Shaping a minibinder against PlsY

A protein surface that mixes charged side chains, hydrophobic groups and exposed backbone poses an awkward chemical problem: a binder must fit against it while compensating every polar group it takes away from water. The site considered here is such a surface, made of loops and parts of helices on the glycerol-3-phosphate acyltransferase PlsY from Thermoflexus.

The target sequence is: MELGLRIGLWTLIAGGMGALPLAWAIGRWGMGVEIRSFGDGNPGAMNVLRAGGWRWFLPALLLEFLKGAAPIALARWIGGLSGWALVPPALAAPLGHAFTPWLRFRGGKALAVTFGVWCGLTEWRVPMLLGGLFAVTLRLFRAEGQAVRAGMLALNLLLGGAALAGFADISLWAVALGHTLLLFWTHRRSS

The starting minibinder, 85 residues long, is: MSKAEKIAKEMEEERKNNGTGGTALLILQNLEKGTPQYKEVMKLFKKLNKELEDADPDYIDDVTDKYYDKFLKLFKKYKKYIIED

Here is the predicted structure of the unmutated complex.
């Protein structure tokens, strides 16, 4: 199968899996509630936590993470994709989540699926880095939106700097830029 | 200030922090389970959930605002049944 067809196939798989609104589904069928009636209306794991506590939150968070991690890991190991070939599927998963047709194209903020994509790309390296950045920014800023925007800007600076210095693949910086643009948009209503 | 008056102030804060669903849970947590008042608030909460599933996503806020007013009315109706801490 030609490289372009493999990229297209794995992009559709990542986008399709990303589009599955798994936290919303856990609310609807596991808990019997509409999680969009909670918090900021986001159909994500934090509103599962608000509605039903930790016992529902952890599975929802894990599934939202895995729906991003699994297609990217499989694109690498089974699809044989690397470098720039991984950028389209790495962007498609969180885009699928944010604009899911299952919720009439008004999906979630895509944080968990974004962490999952990075786990598929770099195993635990970037997820630990990004988690650390958010731990710092959540302490520095009162609002989630400010903390997320600051953390994504910091990730871009670190990956961009690493790429320019020759320590990291520049395609990772391209993924981070795309994720930053999306997460700025999905957190635009967040202070 | 009575317990009910404190909860009324908390309802506005809860609406801001956790939305109308959070407000519904606040009321339910302060009513005794199995009572008619608890069941009526729970019924309204289930009705909210159903209406949101059918709603156009662009109008979710309109639905939740409408139901907040309904929860506020039920709270005022049942404020004498609020469980003391």

All structures and outcomes here are computed predictions, with nothing measured in a laboratory. Each mutant is made from, and compared with, the best design so far, called the template. Replacements are always in the binder.

If the template acquires glutamine in place of Ala55 and aspartate in place of Ile60, which way does predicted binding move? Sharply downward. In the template, the backbone of loop residue Ala55 hydrogen-bonds to target Arg104, and Ile60 in helix 4 rests against target Arg36. The mutant cannot be placed reliably on the target. Losing the hydrophobic side chain at 60 may matter, but the two effects cannot be separated.

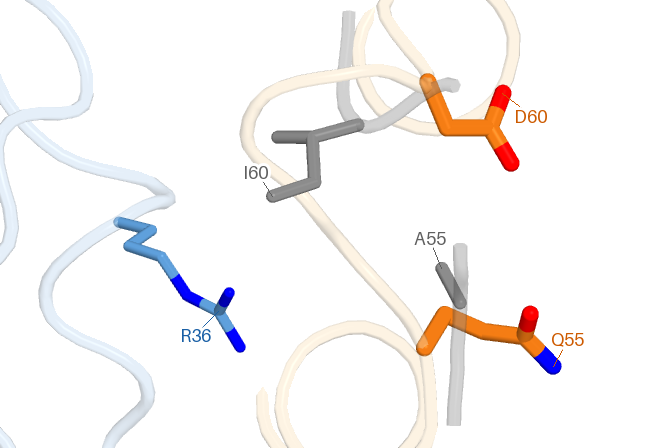
Aspartate in place of Ile60 and glutamine in place of Ala55 are overlaid on the template's pose near target Arg36, with old side chains gray, new ones orange and target residues blue. Each close-up shows one of several predicted models, with close polar atoms joined by dashes; the text follows the consensus of the predictions, so the two can differ.

What does asparagine in place of Gly19 do to binding? It is predicted to weaken it. This loop glycine only grazes target Ser37, Phe38 and Gly39, and the mutant has no dependable bound structure. The loop may need glycine's small size or unusual backbone freedom.

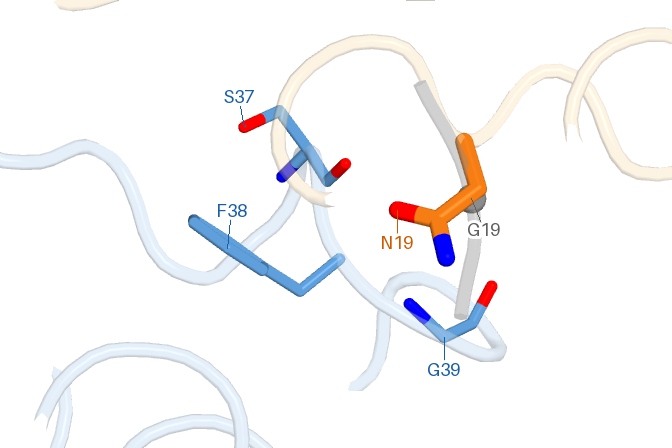
Asparagine in place of Gly19 is shown beside target Ser37, Phe38 and Gly39.

With methionine in place of Thr20 and asparagine in place of Asp58, is binding tightened or loosened? Loosened, according to the prediction. Thr20 in helix 2 makes a backbone-to-backbone hydrogen bond with target Ser37, while loop residue Asp58 forms a salt bridge with target Arg106. The mutant's placement is uncertain. Neutral asparagine cannot preserve the charge pair, a plausible cost, though methionine may also contribute.

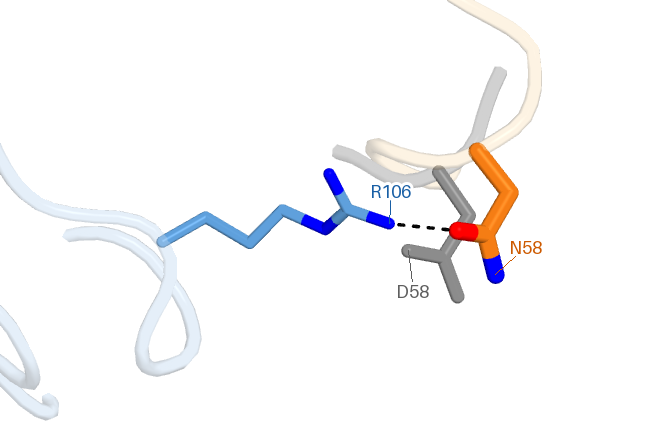
Asparagine in place of Asp58 is shown with target Arg106.

In which direction do arginine in place of Thr20 and tryptophan in place of Gly21 push predicted binding? Far downward. Both original residues, in helix 2, hydrogen-bond through their backbones to the backbone of target Ser37. No trustworthy complex emerges for the mutant, perhaps because two bulky side chains prevent so close an approach.

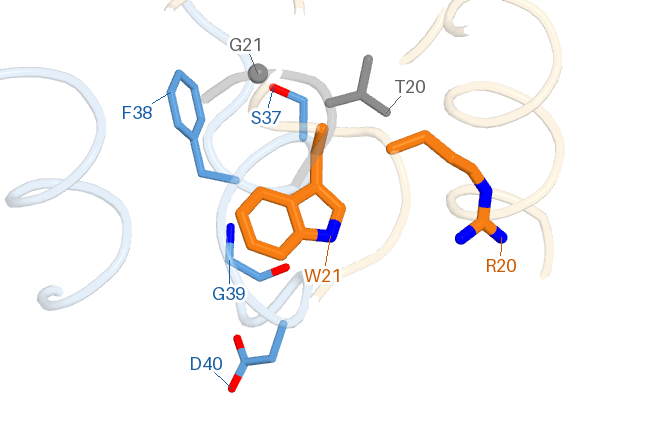
Arginine in place of Thr20 and tryptophan in place of Gly21 are overlaid on the template's pose beside target Ser37, Phe38, Gly39 and Asp40.

Suppose the template takes tyrosine in place of Leu25 and valine in place of Leu52: where does modelled binding go? Strongly upward. Leu25 in helix 2 lies against target Phe38. Tyrosine keeps that contact and also reaches target Ala51, hydrogen-bonding to its backbone. In helix 3, Leu52 touches target Glu34 and Ser37, whereas the shorter valine keeps only Glu34. Binder Asn49 also loses its hydrogen bond to the backbone of target Gly32.

A ring tipped with a hydroxyl seems well suited to a hydrophobic patch edged by exposed backbone, but the gain belongs to the pair of replacements. Both are carried into the new template.

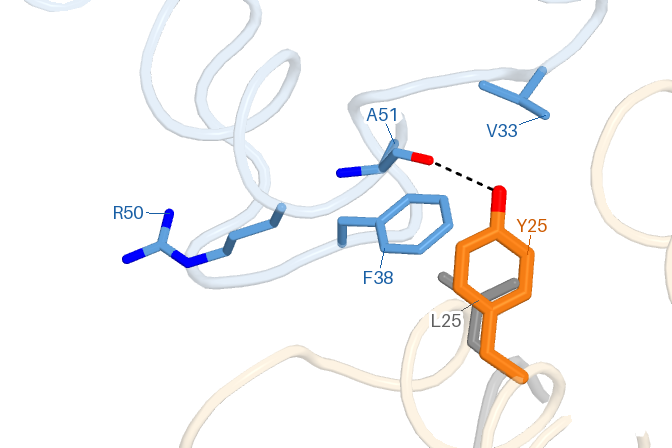
Tyrosine in place of Leu25 is shown among target Val33, Phe38, Arg50 and Ala51.

What does aspartate in place of Gly22 do to predicted binding? It strengthens it. The glycine, in helix 2, scarcely meets target Phe38. Aspartate packs against that ring, hydrogen-bonds to the backbone of target Gly39 and forms a salt bridge with target Arg50. Meanwhile, the binder's backbone bond to Gly39 shifts from Asn18 to Gly19. A short carboxylate probably suits this spot because it can serve a backbone amide and a positive side chain together. This mutant becomes the template.

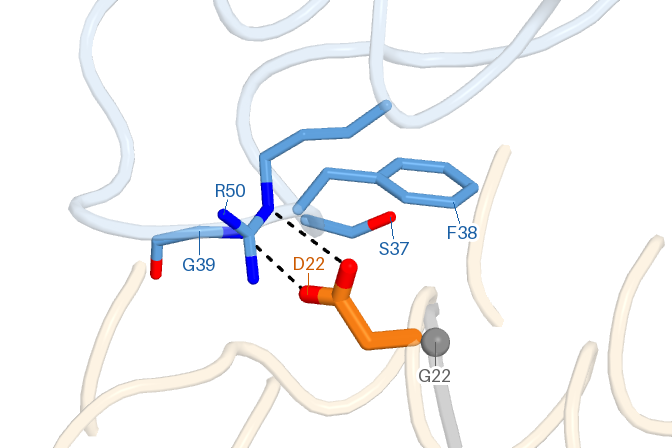
Aspartate in place of Gly22 is shown with target Ser37, Phe38, Gly39 and Arg50.

Does serine in place of Val52 tighten or loosen binding? It loosens it greatly in the prediction. Serine still touches target Glu34, as valine does, and binder Asn49 regains its bond to target Gly32. However, binder Leu48 loses contact with target Ser37, and binder Ile60 with target Arg36. Valine's branched, nonpolar side chain may support the surrounding packing in a way that small, polar serine cannot.

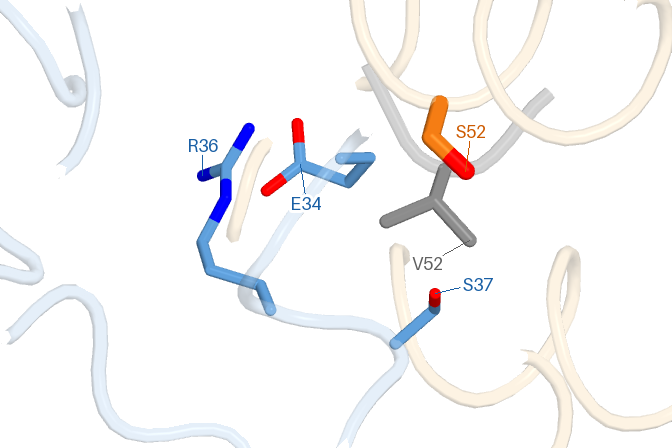
Serine in place of Val52 is shown near target Glu34, Arg36 and Ser37.

Which way do serine in place of Asp22 and alanine in place of Pro57 push computed binding? Steeply downward. Serine stays against target Phe38 but loses the links to Gly39 and Arg50. The backbone bond to Gly39 returns from binder Gly19 to Asn18, which also packs against Arg50. Loop residue Pro57 touches target Arg104 and Arg106, while alanine reaches only Arg106. Both the missing charge and a looser loop could contribute.

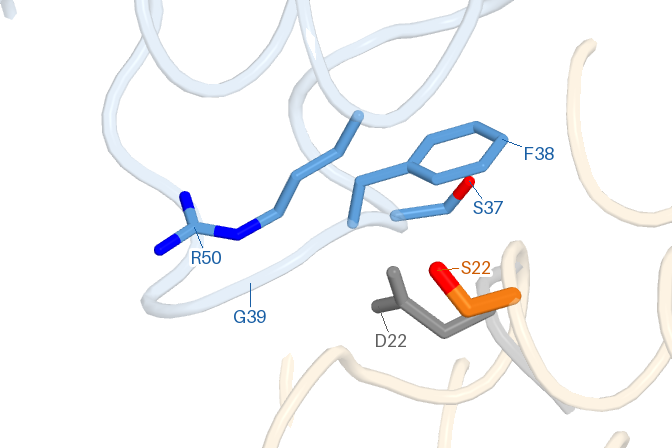
Serine in place of Asp22 is shown with target Ser37, Phe38, Gly39 and Arg50.

If the template receives valine in place of Asp22 and isoleucine in place of Val52, how is binding expected to move? A long way down. The mutant has no reliable bound arrangement. Valine cannot reproduce aspartate's polar bonds to target Gly39 and Arg50, a likely cost, while the effect of the larger isoleucine beside target Glu34 is unresolved.

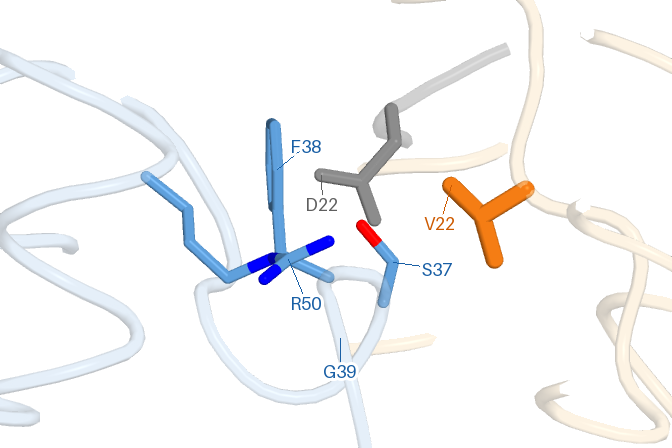
Valine in place of Asp22 is overlaid on the template's pose beside target Ser37, Phe38, Gly39 and Arg50.

What do asparagine in place of Asp22 and proline in place of Ala55 do to binding? They are predicted to weaken it severely. Asparagine resembles aspartate in shape but lacks the charge that pairs with target Arg50. Ala55 only brushes target Arg104 in this template, yet proline could distort its loop. With the mutant's position on the target in doubt, both explanations remain conjecture.

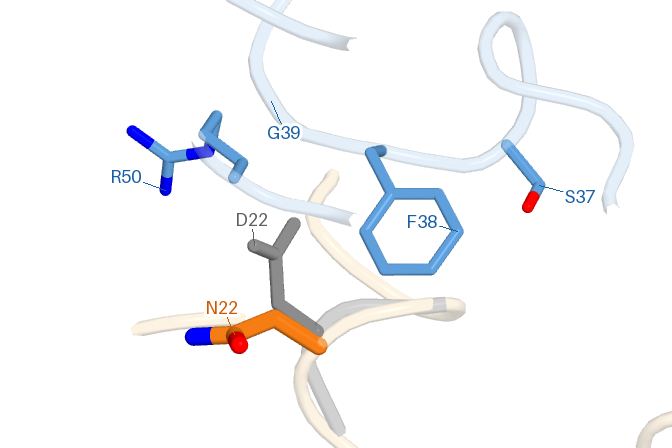
Asparagine in place of Asp22 is overlaid on the template's pose near target Ser37, Phe38, Gly39 and Arg50.

With valine in place of Ile60, is modelled binding tighter or looser? Looser. Isoleucine lies against target Arg36, whereas valine, one carbon smaller, hardly reaches it. The backbones of binder Asp54 and Ala55 gain hydrogen bonds to target Arg104, apparently without making up the loss. Arginine offers a packing surface as well as a charge, and position 60 seems to need enough length to use it.

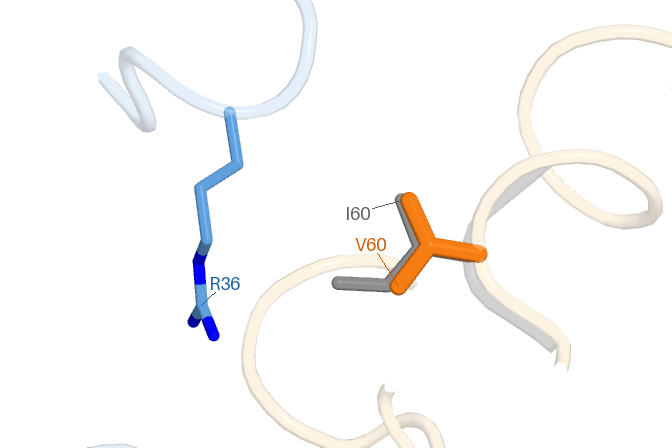
Valine in place of Ile60 is shown with target Arg36.

In which direction do histidine in place of Glu53 and glutamate in place of Asp56 push predicted binding? Nowhere much; it stays about level. Glu53 in helix 3 forms a salt bridge with target Arg28. Histidine gives that up, but still touches Arg28 and adds target Trp24. In the loop, Asp56 scarcely reaches target Arg104, while the longer glutamate packs against it and forms a salt bridge. Gains and losses may cancel, and neither replacement is kept.

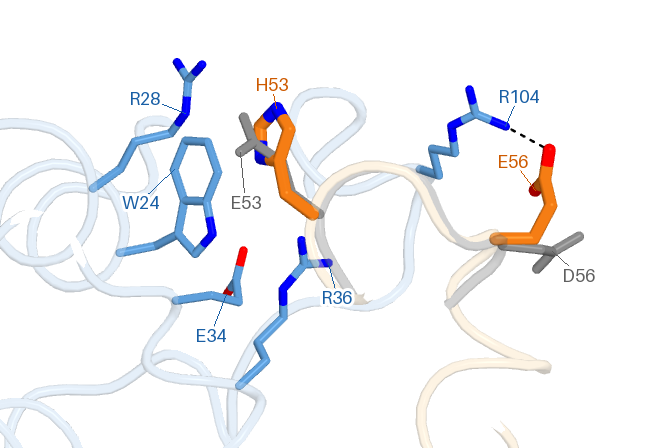
Histidine in place of Glu53 and glutamate in place of Asp56 are shown with target Trp24, Arg28, Glu34, Arg36 and Arg104.

Suppose the template acquires alanine in place of Gly21 and histidine in place of Ile60: where does binding go? Probably nowhere; the prediction is roughly flat. Alanine retains the backbone bond to target Ser37 and adds packing against Ser37 and Phe38. Histidine, like isoleucine, rests on target Arg36. Binder Thr20 loses its backbone bond to Ser37, however, and binder Thr64 loses contact with the same residue, perhaps offsetting the new packing. The template is unchanged.

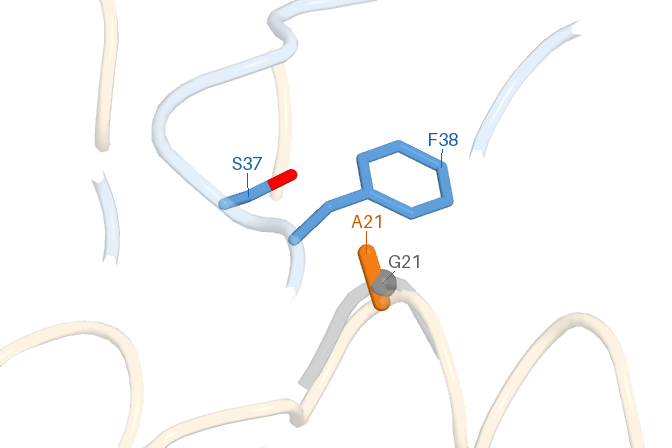
Alanine in place of Gly21 is shown beside target Ser37 and Phe38.

What do threonine in place of Gly19 and glycine in place of Asp22 do to computed binding? They weaken it greatly. Both original residues hydrogen-bond to the backbone of target Gly39, and no credible complex is found for the mutant. Glycine at 22 undoes the earlier gain, including the salt bridge to target Arg50, while branched threonine may strain the loop at 19.

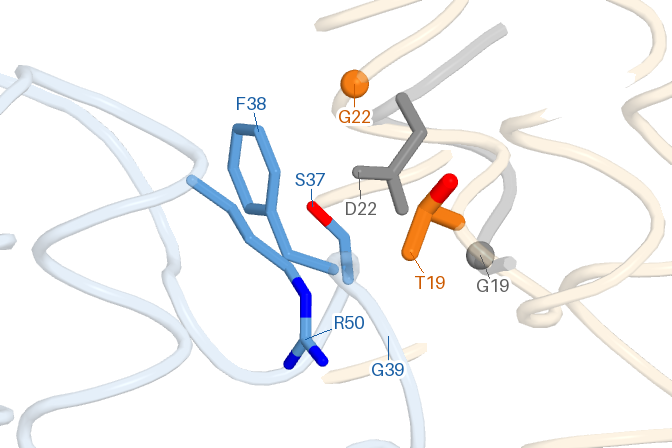
Threonine in place of Gly19 and glycine in place of Asp22 are shown with target Ser37, Phe38, Gly39 and Arg50.

With methionine in place of Asp22 and leucine in place of Tyr25, is binding tightened or loosened? Loosened, by the look of the prediction. Methionine touches target Phe38 and Arg50 without aspartate's polar bonds. Leucine touches target Phe38 and Ala51 without tyrosine's hydrogen bond. Among other shifts, binder Phe45 leaves target Phe38 and binder Glu53 meets target Trp24. Packing alone seems an incomplete substitute at these two positions taken together.

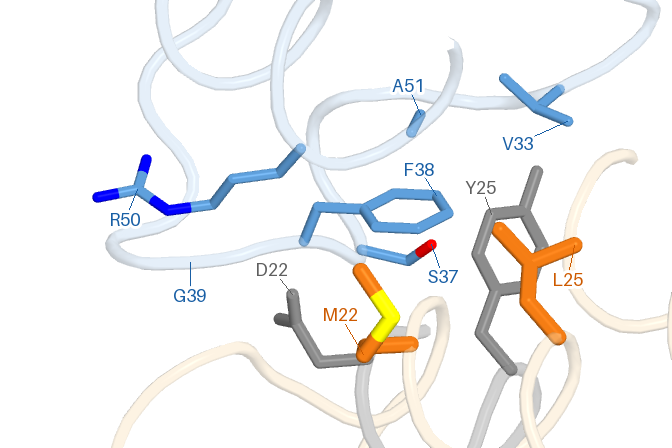
Methionine in place of Asp22 and leucine in place of Tyr25 are shown among target Val33, Ser37, Phe38, Gly39, Arg50 and Ala51.

Which way does valine in place of Ala55 push predicted binding? Neither way to any notable degree. Both residues merely skim target Arg104, although the backbone of binder Asp54 gains a hydrogen bond to it. The added bulk apparently finds little to press against, and the template keeps alanine.

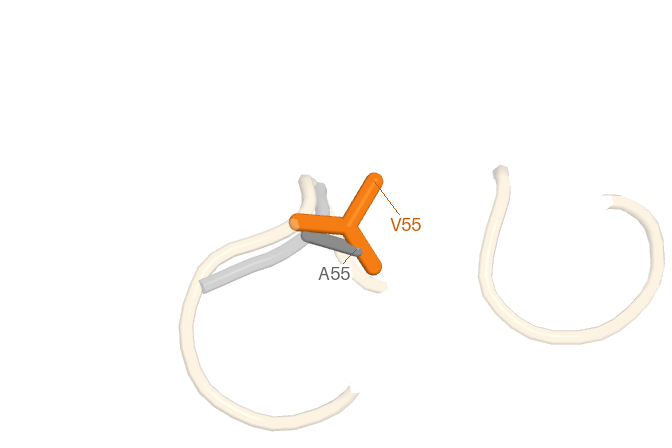
Valine in place of Ala55 is shown with no target residue close enough to draw.

If the template takes isoleucine in place of Asp22 and valine in place of Glu53, where is binding expected to move? Far downward. The original acids pair with target Arg50 and Arg28, respectively, and neither hydrophobic replacement can do so. Losing both salt bridges is a plausible cause, though the mutant's contacts are too uncertain to confirm it.

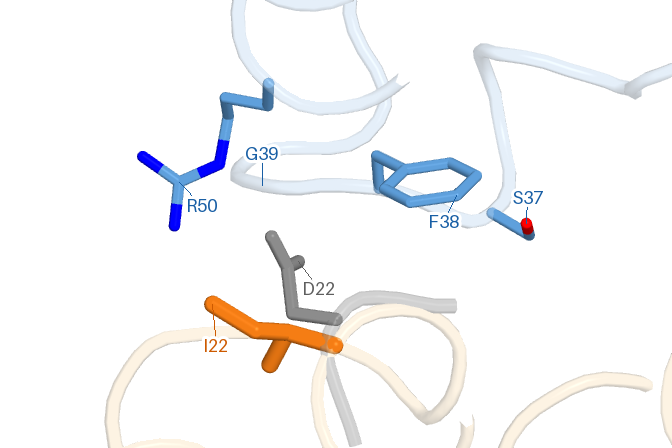
Isoleucine in place of Asp22 is overlaid on the template's pose beside target Ser37, Phe38, Gly39 and Arg50.

The best design overall carries aspartate in place of Gly22, tyrosine in place of Leu25 and valine in place of Leu52. Its predicted binding is far better than the starting design's, and its interface is modelled with confidence.

Its sequence is: MSKAEKIAKEMEEERKNNGTGDTAYLILQNLEKGTPQYKEVMKLFKKLNKEVEDADPDYIDDVTDKYYDKFLKLFKKYKKYIIED

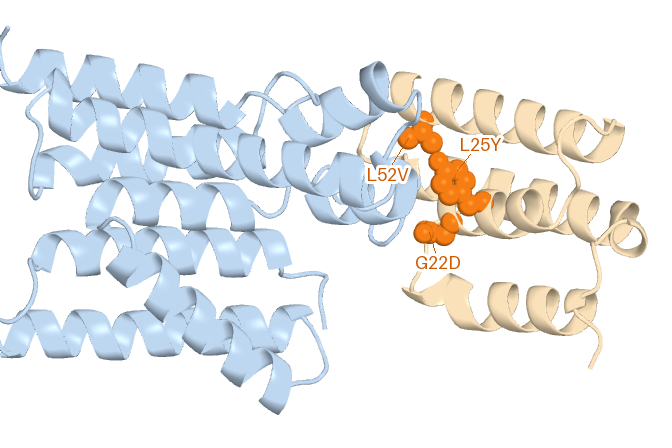
The final complex is shown with the target pale blue, the binder pale orange and the side chains that differ from the start as orange spheres.

The predictions favor a binder whose backbone at positions 19 to 21 runs close enough to hydrogen-bond with target Ser37 and Gly39, with glycine at 19 and a small residue at 21. They favor aspartate at 22, engaging target Phe38, Gly39 and Arg50 together. Tyrosine at 25, reaching target Ala51, and valine at 52, against target Glu34, are favored as a pair. Position 60 appears to need a side chain long enough to rest on target Arg36.

Around this core, binder Phe45 covers target Val33 and Phe38, binder Asn49 bonds to the backbone of target Glu34, and binder Pro57 lies against target Arg104 and Arg106. Binder Glu53 and Asp58 pair with target Arg28 and Arg106, though neither acid is tested alone.

The predictions discourage asparagine at 19, serine at 52 and valine at 60. With less certainty, since the evidence comes from paired replacements, they also discourage bulky side chains at 20 and 21, and trading the aspartate at 22 for a neutral side chain, whether polar or hydrophobic.